# Redesigning a minibinder against a Propioniciclava acetyltransferase

The target was ribosomal-protein-alanine N-acetyltransferase from Propioniciclava.

Target sequence: MSPRLARLADAPHIAALEESFPTGRWSLDAWTQEMTSHRAQVLVEGDGESVPLGVAAFSVAGETCDLNRVIVAPAARRGGVALRLLLGGLAWAEEQGATQMMLEVEDGNEPALALYQQIGFVTLARRANYYGPGRDALVMALPLGEQA

Starting binder: MMTDEELERAFRELYEAGSRNLFAEFRDRVVAQGVSPEEARRAHARFLLEVYRGRIPVSHAFN

Backbone model:
């Protein structure tokens, strides 16, 4: 199953998916704003009119595409949903002329770290206490496009 | 130096075999042939996108 572009009708279903995550939730308005930005792309994986298996938001500024949020339904975690969403975002980033994708991830989030490392992201920096005291972020990047 | 064809062959061999450490094994193999670590990351990402886009058939061993 390939990800598809999110539509405004998906927003209530995405908001329902957010309820599975106790922190870091985006509001319905935040998702709607992201879906309508020409600098952003929101991808969903799902069978249509139901709560999606996952959703991811990406945005491009200059040569950098950022992965801004990715969430996958708990029951769908081992089905490759996050990988497919990331590949869709990477494909879009390449089409936009981005030369890298960047993300932040909490140090200690081993499932996410393993996924990003498997794709080829490398850690560029650590931001101390980014998520709260003792909760650091790792800034990771993946190069895109052709090197001259 | 590796050609694009040689890079793709290295990727496909590992991908079709279902390597649990696909990127790391791909990187180590191509770096041993003179490819820079950054170019290894770039090539790996490119071939993953070729899988996503359908040019490289999906491997059930990797799913």
């Amino acid at each position: 199953m390939s990800p598809r572009l999110a539509r405004l009708a998906d927003a209530p279903h995405i908001a329902a998916l957010e309820e599975s995550f106790p922190t870091g939730r985006w509001s319905l308005d935040a998702w709607t704003q992201e879906m309508t930005s020409h600098r952003a792309q929101v991808l969903v994986e799902g069978d249509g009119e139901s709560v999606p298996l996952g959703v991811a938001a990406f945005s491009v500024a200059g040569e950098t595409c950022d992965l801004n949020r990715v969430i996958v339904a708990p029951a769908a975690r081992r089905g490759g949903v996050a990988l497919r969403l990331l590949l869709g975002g990477l494909a879009w980033a390449e089409e936009q002329g981005a030369t890298q994708m960047m993300l932040e991830v909490e140090d200690g989030n081993e499932p996410a770290l393993a996924l990003y490392q498997q794709i080829g992201f490398v850690t560029l920096a650590r931001r101390a206490n980014y998520y709260g005291p003792g909760r650091d972020a790792l800034v990771m990047a993946l190069p895109l496009g052709e090197q001259a | 130096m590796m050609t694009d064809e040689e890079l793709e062959r290295a990727f496909r061999e590992l991908y079709e075999a279902g390597s649990r450490n696909l990127f790391a094994e791909f990187r180590d193999r191509v770096v041993a042939q003179g490819v820079s670590p950054e170019e290894a990351r770039r090539a790996h990402a490119r071939f993953l996108l070729e899988v996503y886009r359908g040019r490289i058939p999906v491997s059930h061993a990797f799913n």

All structures and binding effects described here were computed, not measured.

## 1. R42W/L48W

The complex with R42W/L48W was predicted to be far looser than with the parent sequence. In binder helix 3, R42 had lain along target P143 and G145–Q147, hydrogen bonding to the backbone of L144 and G145, while L48 had rested on target L87 and I119. The variant had no reliable binding pose. Tryptophan lacks arginine's flexible reach and may have crowded the leucine site.

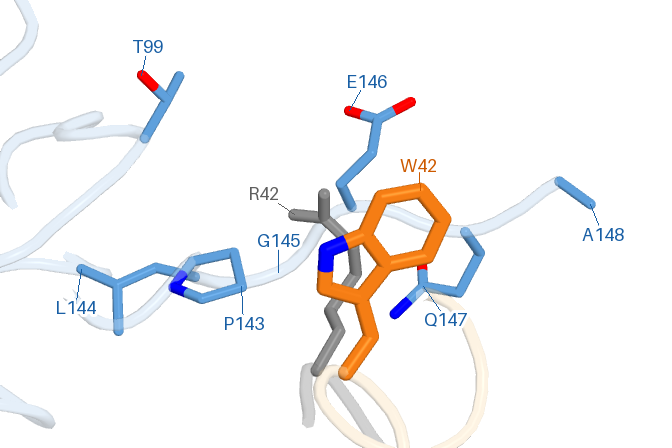
R42W near target P143–A148, with the old side chain gray, the new one orange and target residues blue. The close-ups each come from a single predicted structure, whose polar contacts are dashed; the text goes by what most predictions agree on, which may be fewer bonds.

## 2. R42Q/L48V

The modelled grip of the R42Q/L48V variant loosened sharply, and it could not be placed on the target with confidence. Both side chains were shorter, so glutamine may have missed the target backbone at L144 and G145, and valine may have fallen short of target L87 and I119.

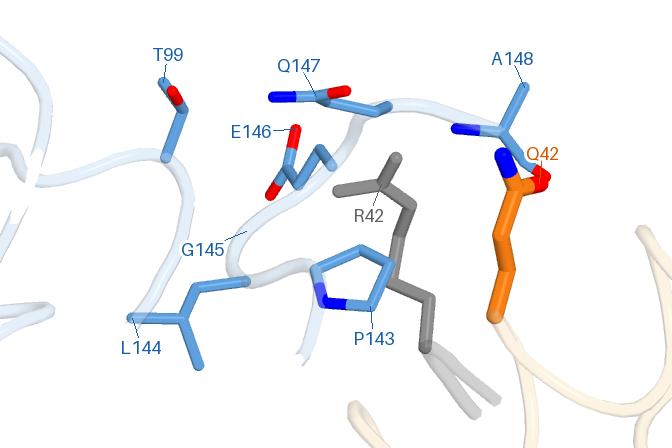
R42Q beside target P143–A148.

## 3. R41V/R42D

R41V/R42D greatly reduced predicted affinity, leaving no dependable pose. The binder's R41 had stretched across target V122 and P143, a span that valine could hardly cover. Aspartate at 42 cannot donate side-chain hydrogen bonds as arginine does, and would put a negative charge near target E146.

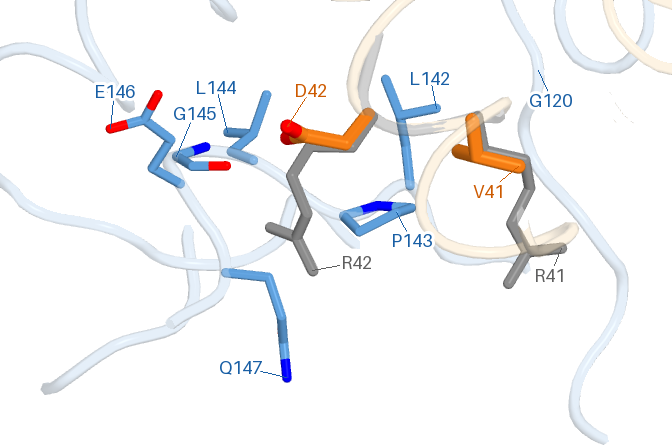
R41V/R42D overlaid on the parent's pose, near target G120 and L142–Q147.

## 4. Y52R/R53N

With Y52R/R53N in place, the target was predicted to be engaged far worse, and the binder's position became uncertain. Its Y52 had covered target P3, L87, G88 and A91, a nonpolar patch better suited to a ring than to a charge. Its R53 had formed a salt bridge with target E94, which neutral asparagine cannot make.

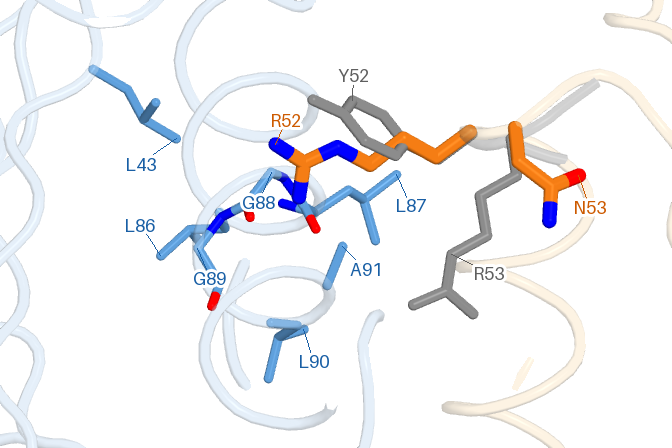
Y52R/R53N overlaid on the parent's pose, near target L86–A91.

## 5. F23D/L48I

F23D/L48I was predicted to reduce affinity severely, with no convincing pose. The binder's F23, in helix 2, had lain against target G120, where the lack of a side chain lets a ring approach the backbone. Aspartate offers charge and little surface there. Isoleucine kept position 48 hydrophobic, but its earlier branch may have fitted target L87 and I119 poorly.

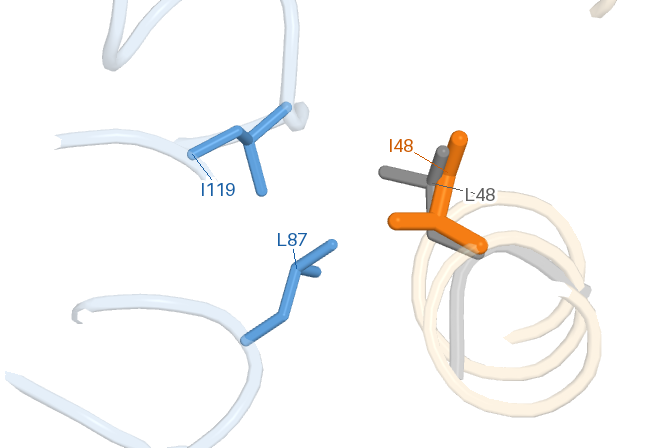
L48I overlaid on the parent's pose, beside target L87 and I119.

## 6. R42W/L48I

The model indicated that R42W/L48I greatly weakened the interface, again without a trustworthy pose. Even with a leucine-sized residue facing target L87 and I119, the tryptophan variant fared badly. The binder's lost R42 hydrogen bonds were a plausible cause, though isoleucine could also have contributed.

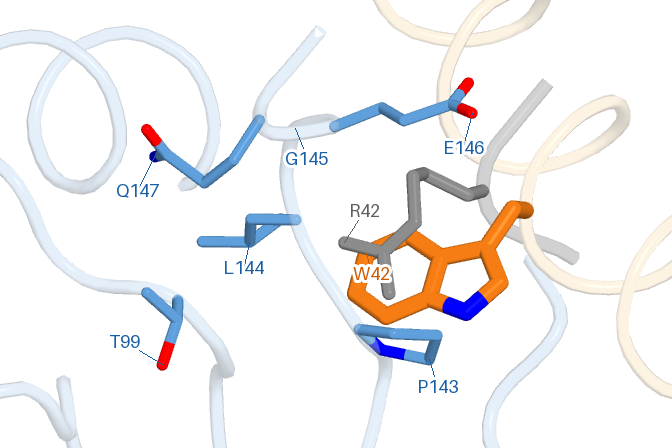
R42W beside target P143–Q147.

## 7. R12K/R20P

The complex with R12K/R20P was predicted to be tighter, and this variant became the parent sequence. Neither binder position, 12 in helix 1 or 20 in a loop, made steady target contact before or after. Elsewhere, the binder's R53 gained packing and a backbone hydrogen bond with target A91, its F62 reached target L87, and its E38 left target P143. Proline may have stiffened the loop, but the two substitutions were not separated.

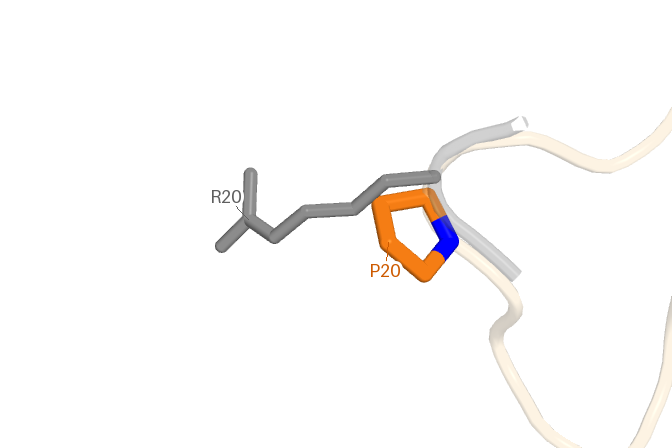
R20P, with no target residue close enough to draw.

## 8. L48K/Y52F

The predicted grip of the L48K/Y52F variant loosened drastically, and no clear pose emerged. Lysine brought a charge to the hydrophobic site formed by target L87 and I119, which seemed the likelier problem. Phenylalanine kept a ring to cover target P3 and G88, but the cost of dropping the hydroxyl remained unknown.

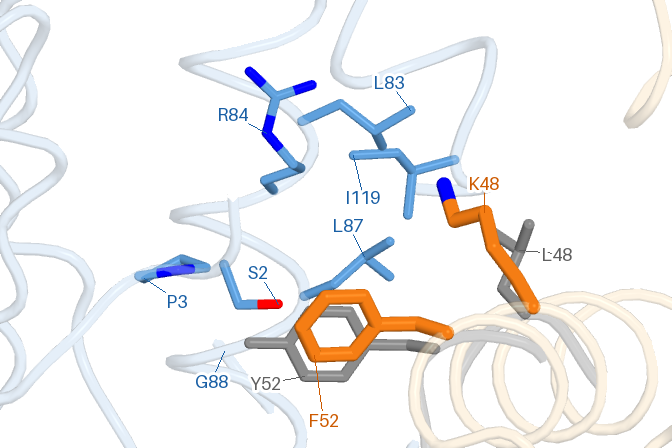
L48K/Y52F overlaid on the parent's pose, near target P3, L87, G88 and I119.

## 9. A45V/A61P

A45V/A61P enhanced predicted affinity and was carried forward. In binder helix 3, valine touched target L142 as alanine had, perhaps filling the space more fully. Loop position 61 made no lasting target contact as either residue, though proline could have steadied the binder's tail beside F62. Either substitution might explain the gain, which came despite the binder's R42 losing its hydrogen bond to target L144.

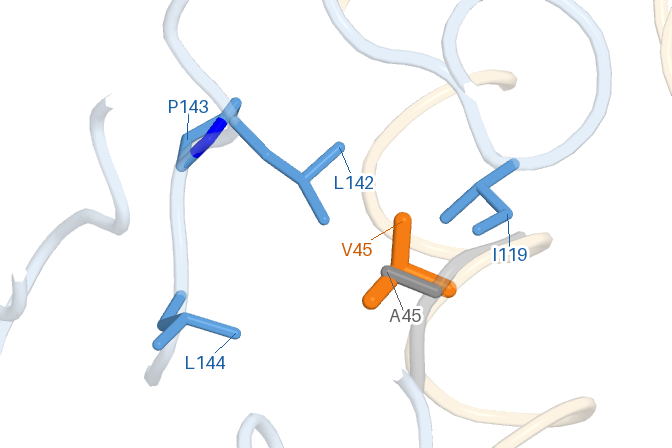
A45V near target I119 and L142–L144.

## 10. Y15L/Q33R

With Y15L/Q33R in place, the target was predicted to be engaged better, making this the new parent sequence. These positions, in binder helices 1 and 2, had no steady target contact in either form. The binder's H44 gained a hydrogen bond to the backbone of target Q118 and stopped packing against I119, while its R41 lost packing with target G120 and V122. Those mixed shifts did not clearly explain the improvement.

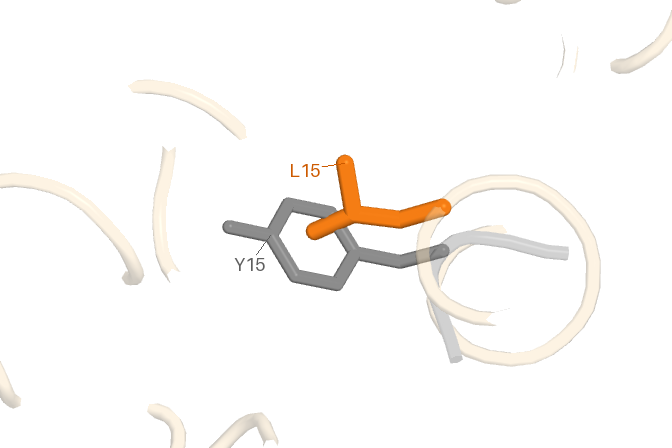
Y15L, with no target residue within drawing range.

## 11. F23Y/V45L

F23Y/V45L was predicted to reduce affinity. Tyrosine kept the contacts with target Q118 and G120, and leucine still met target L142. However, the binder's R42 lost its hold on target P143 and G145, and its R41 moved its backbone hydrogen bond from target G120 to P143. Added packing by binder H44 and F62 evidently did not compensate. The larger leucine may have nudged helix 3 out of place.

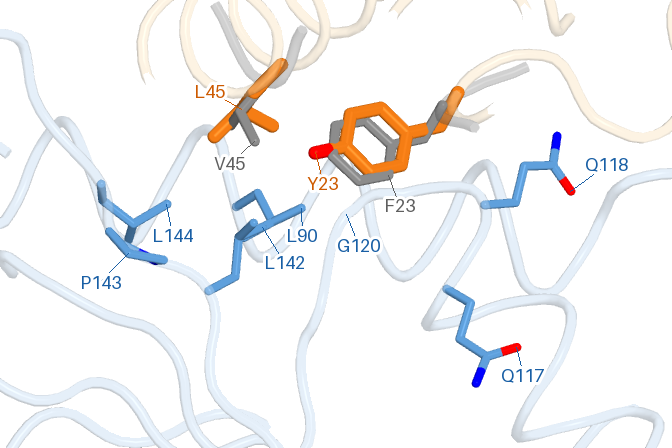
F23Y/V45L near target Q118, G120 and L142–L144.

## 12. V45G/R53Y

In the model, V45G/R53Y weakened the interface so much that no reliable pose remained. Glycine removed the side chain facing target L142 and tends to destabilize helices. Tyrosine could not reproduce the salt bridge from the binder's R53 to target E94, and probably altered the contact with target A91 too.

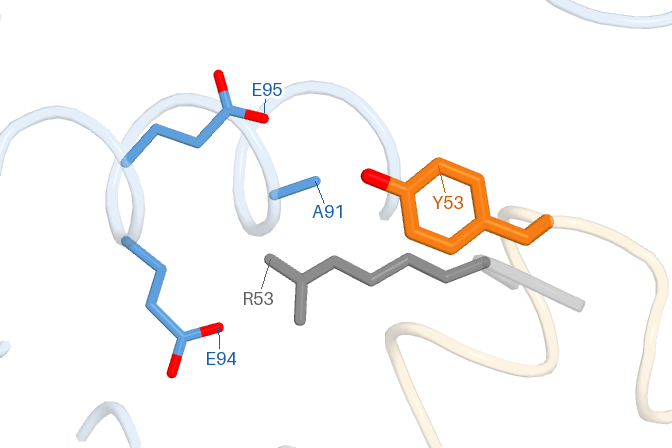
R53Y beside target A91, E94 and E95.

## 13. P20A/F23Y

The complex with P20A/F23Y was predicted to be about as tight as with the parent sequence, which was retained. Alanine only grazed target Q118, and tyrosine kept phenylalanine's contacts with target Q118 and G120. The binder's R41 gained packing on target V122 and a hydrogen bond to the A141 backbone. Tyrosine thus seemed tolerated, pointing to V45L as the likelier liability in variant 11.

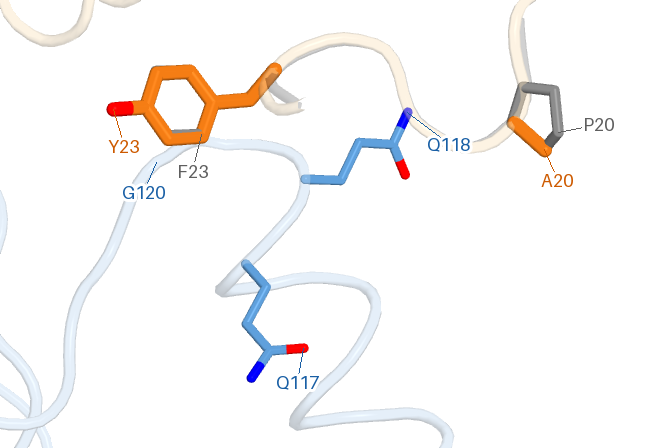
P20A/F23Y near target Q117, Q118 and G120.

## 14. E38R/R42K

The modelled grip of the E38R/R42K variant loosened. Lysine preserved the charge at binder position 42 but lost arginine's packing on target P143 and Q147 and its hydrogen bond to G145. The new R38 merely brushed target Q147 and A148, where glutamate had made no steady contact. This suggested that arginine's length and flat, hydrogen-bonding tip mattered beyond its charge.

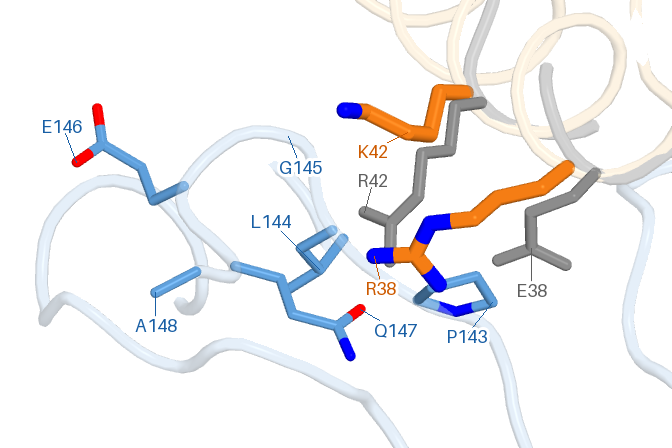
E38R/R42K beside target P143–A148.

## 15. R42E/L49N

R42E/L49N caused a large drop in predicted affinity and left the pose unresolved. Glutamate reversed the charge at binder position 42 and could not donate a hydrogen bond to target G145. The binder's L49 had nestled against target L90 and A91, nonpolar residues that offer little to an asparagine amide.

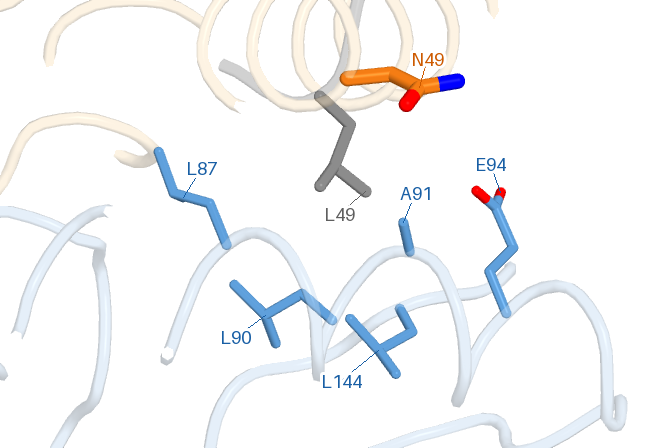
L49N near target L87, L90, A91 and E94.

## 16. L7K/L14I

With L7K/L14I in place, the target was predicted to be engaged better, and the variant became the parent sequence. Both positions lay in binder helix 1, without steady target contact before or after. The contacts did not explain the gain, although an effect on the binder's own fold was possible.

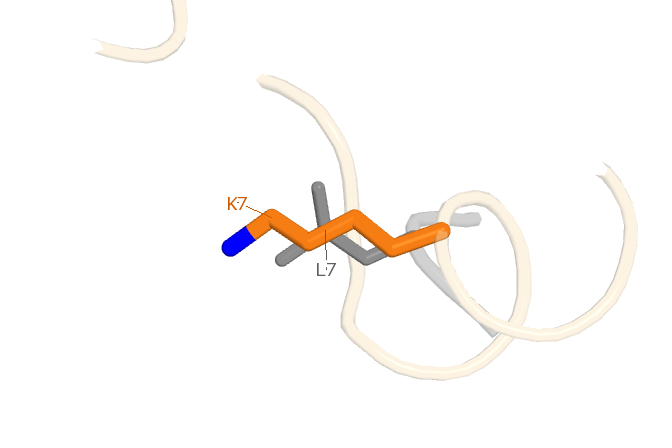
L7K, with no target residue near enough to show.

## 17. R41L/R42N

R41L/R42N was predicted to reduce affinity steeply. Leucine at binder position 41 packed against target G120 and P143 but lost arginine's hydrogen bond to the G120 backbone. Asparagine at 42 only skimmed target G145 and A148, giving up the G145 hydrogen bond and the packing on P143 and Q147. Nonpolar contact alone apparently could not replace the two arginines.

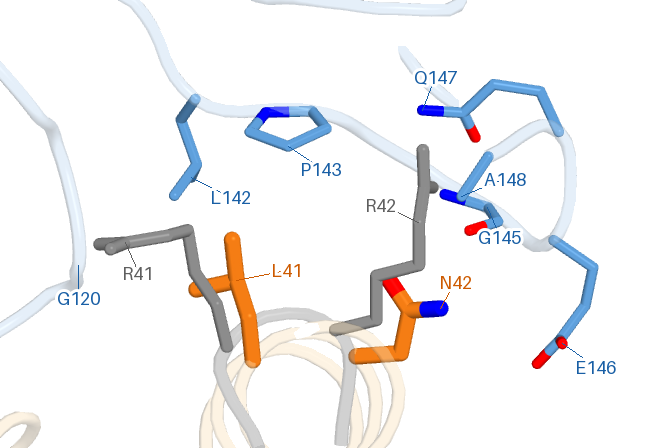
R41L/R42N near target G120 and L142–A148.

## The resulting design

Variant 16 was the best overall, with a confidently modelled interface and far better predicted binding than the starting binder. It carried L7K/R12K/L14I/Y15L/R20P/Q33R/A45V/A61P, and of these residues only V45 made steady target contact.

Final binder: MMTDEEKERAFKEILEAGSPNLFAEFRDRVVARGVSPEEARRAHVRFLLEVYRGRIPVSHPFN

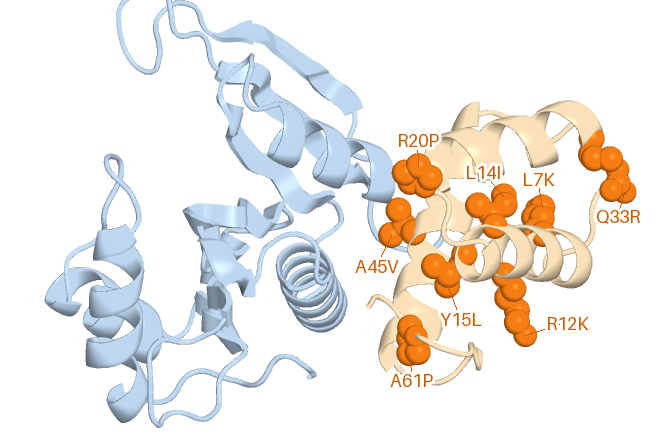
The final complex, with the target pale blue, the binder pale orange and the substituted side chains as orange spheres.

## What this target wants from a binder

The predictions favored a hydrophobic face on binder helix 3: L48 against target L87 and I119, L49 against L87, L90 and A91, and the Y52 ring over P3, L87 and G88. Facing target L142, a modest side chain such as V45 appeared preferable to glycine or leucine.

Around that core, they favored long hydrogen-bond donors, with the binder's R41 and R42 reaching the target backbone at G120 and G145, and its R53 pairing with target E94. Binder H44 bonded to the backbone of target Q118, and binder L22 packed against that residue. An aromatic at binder position 23 covered target G120, while binder F62 lay on target L83 and L87.

The predictions argued against putting charged or polar residues on the hydrophobic face, reshaping binder L48, or replacing binder R41, R42 or R53, even with lysine at 42. Because substitutions came in pairs, these individual preferences remain inferences. The computed gains came from variants that preserved those anchors and mostly changed positions away from the target.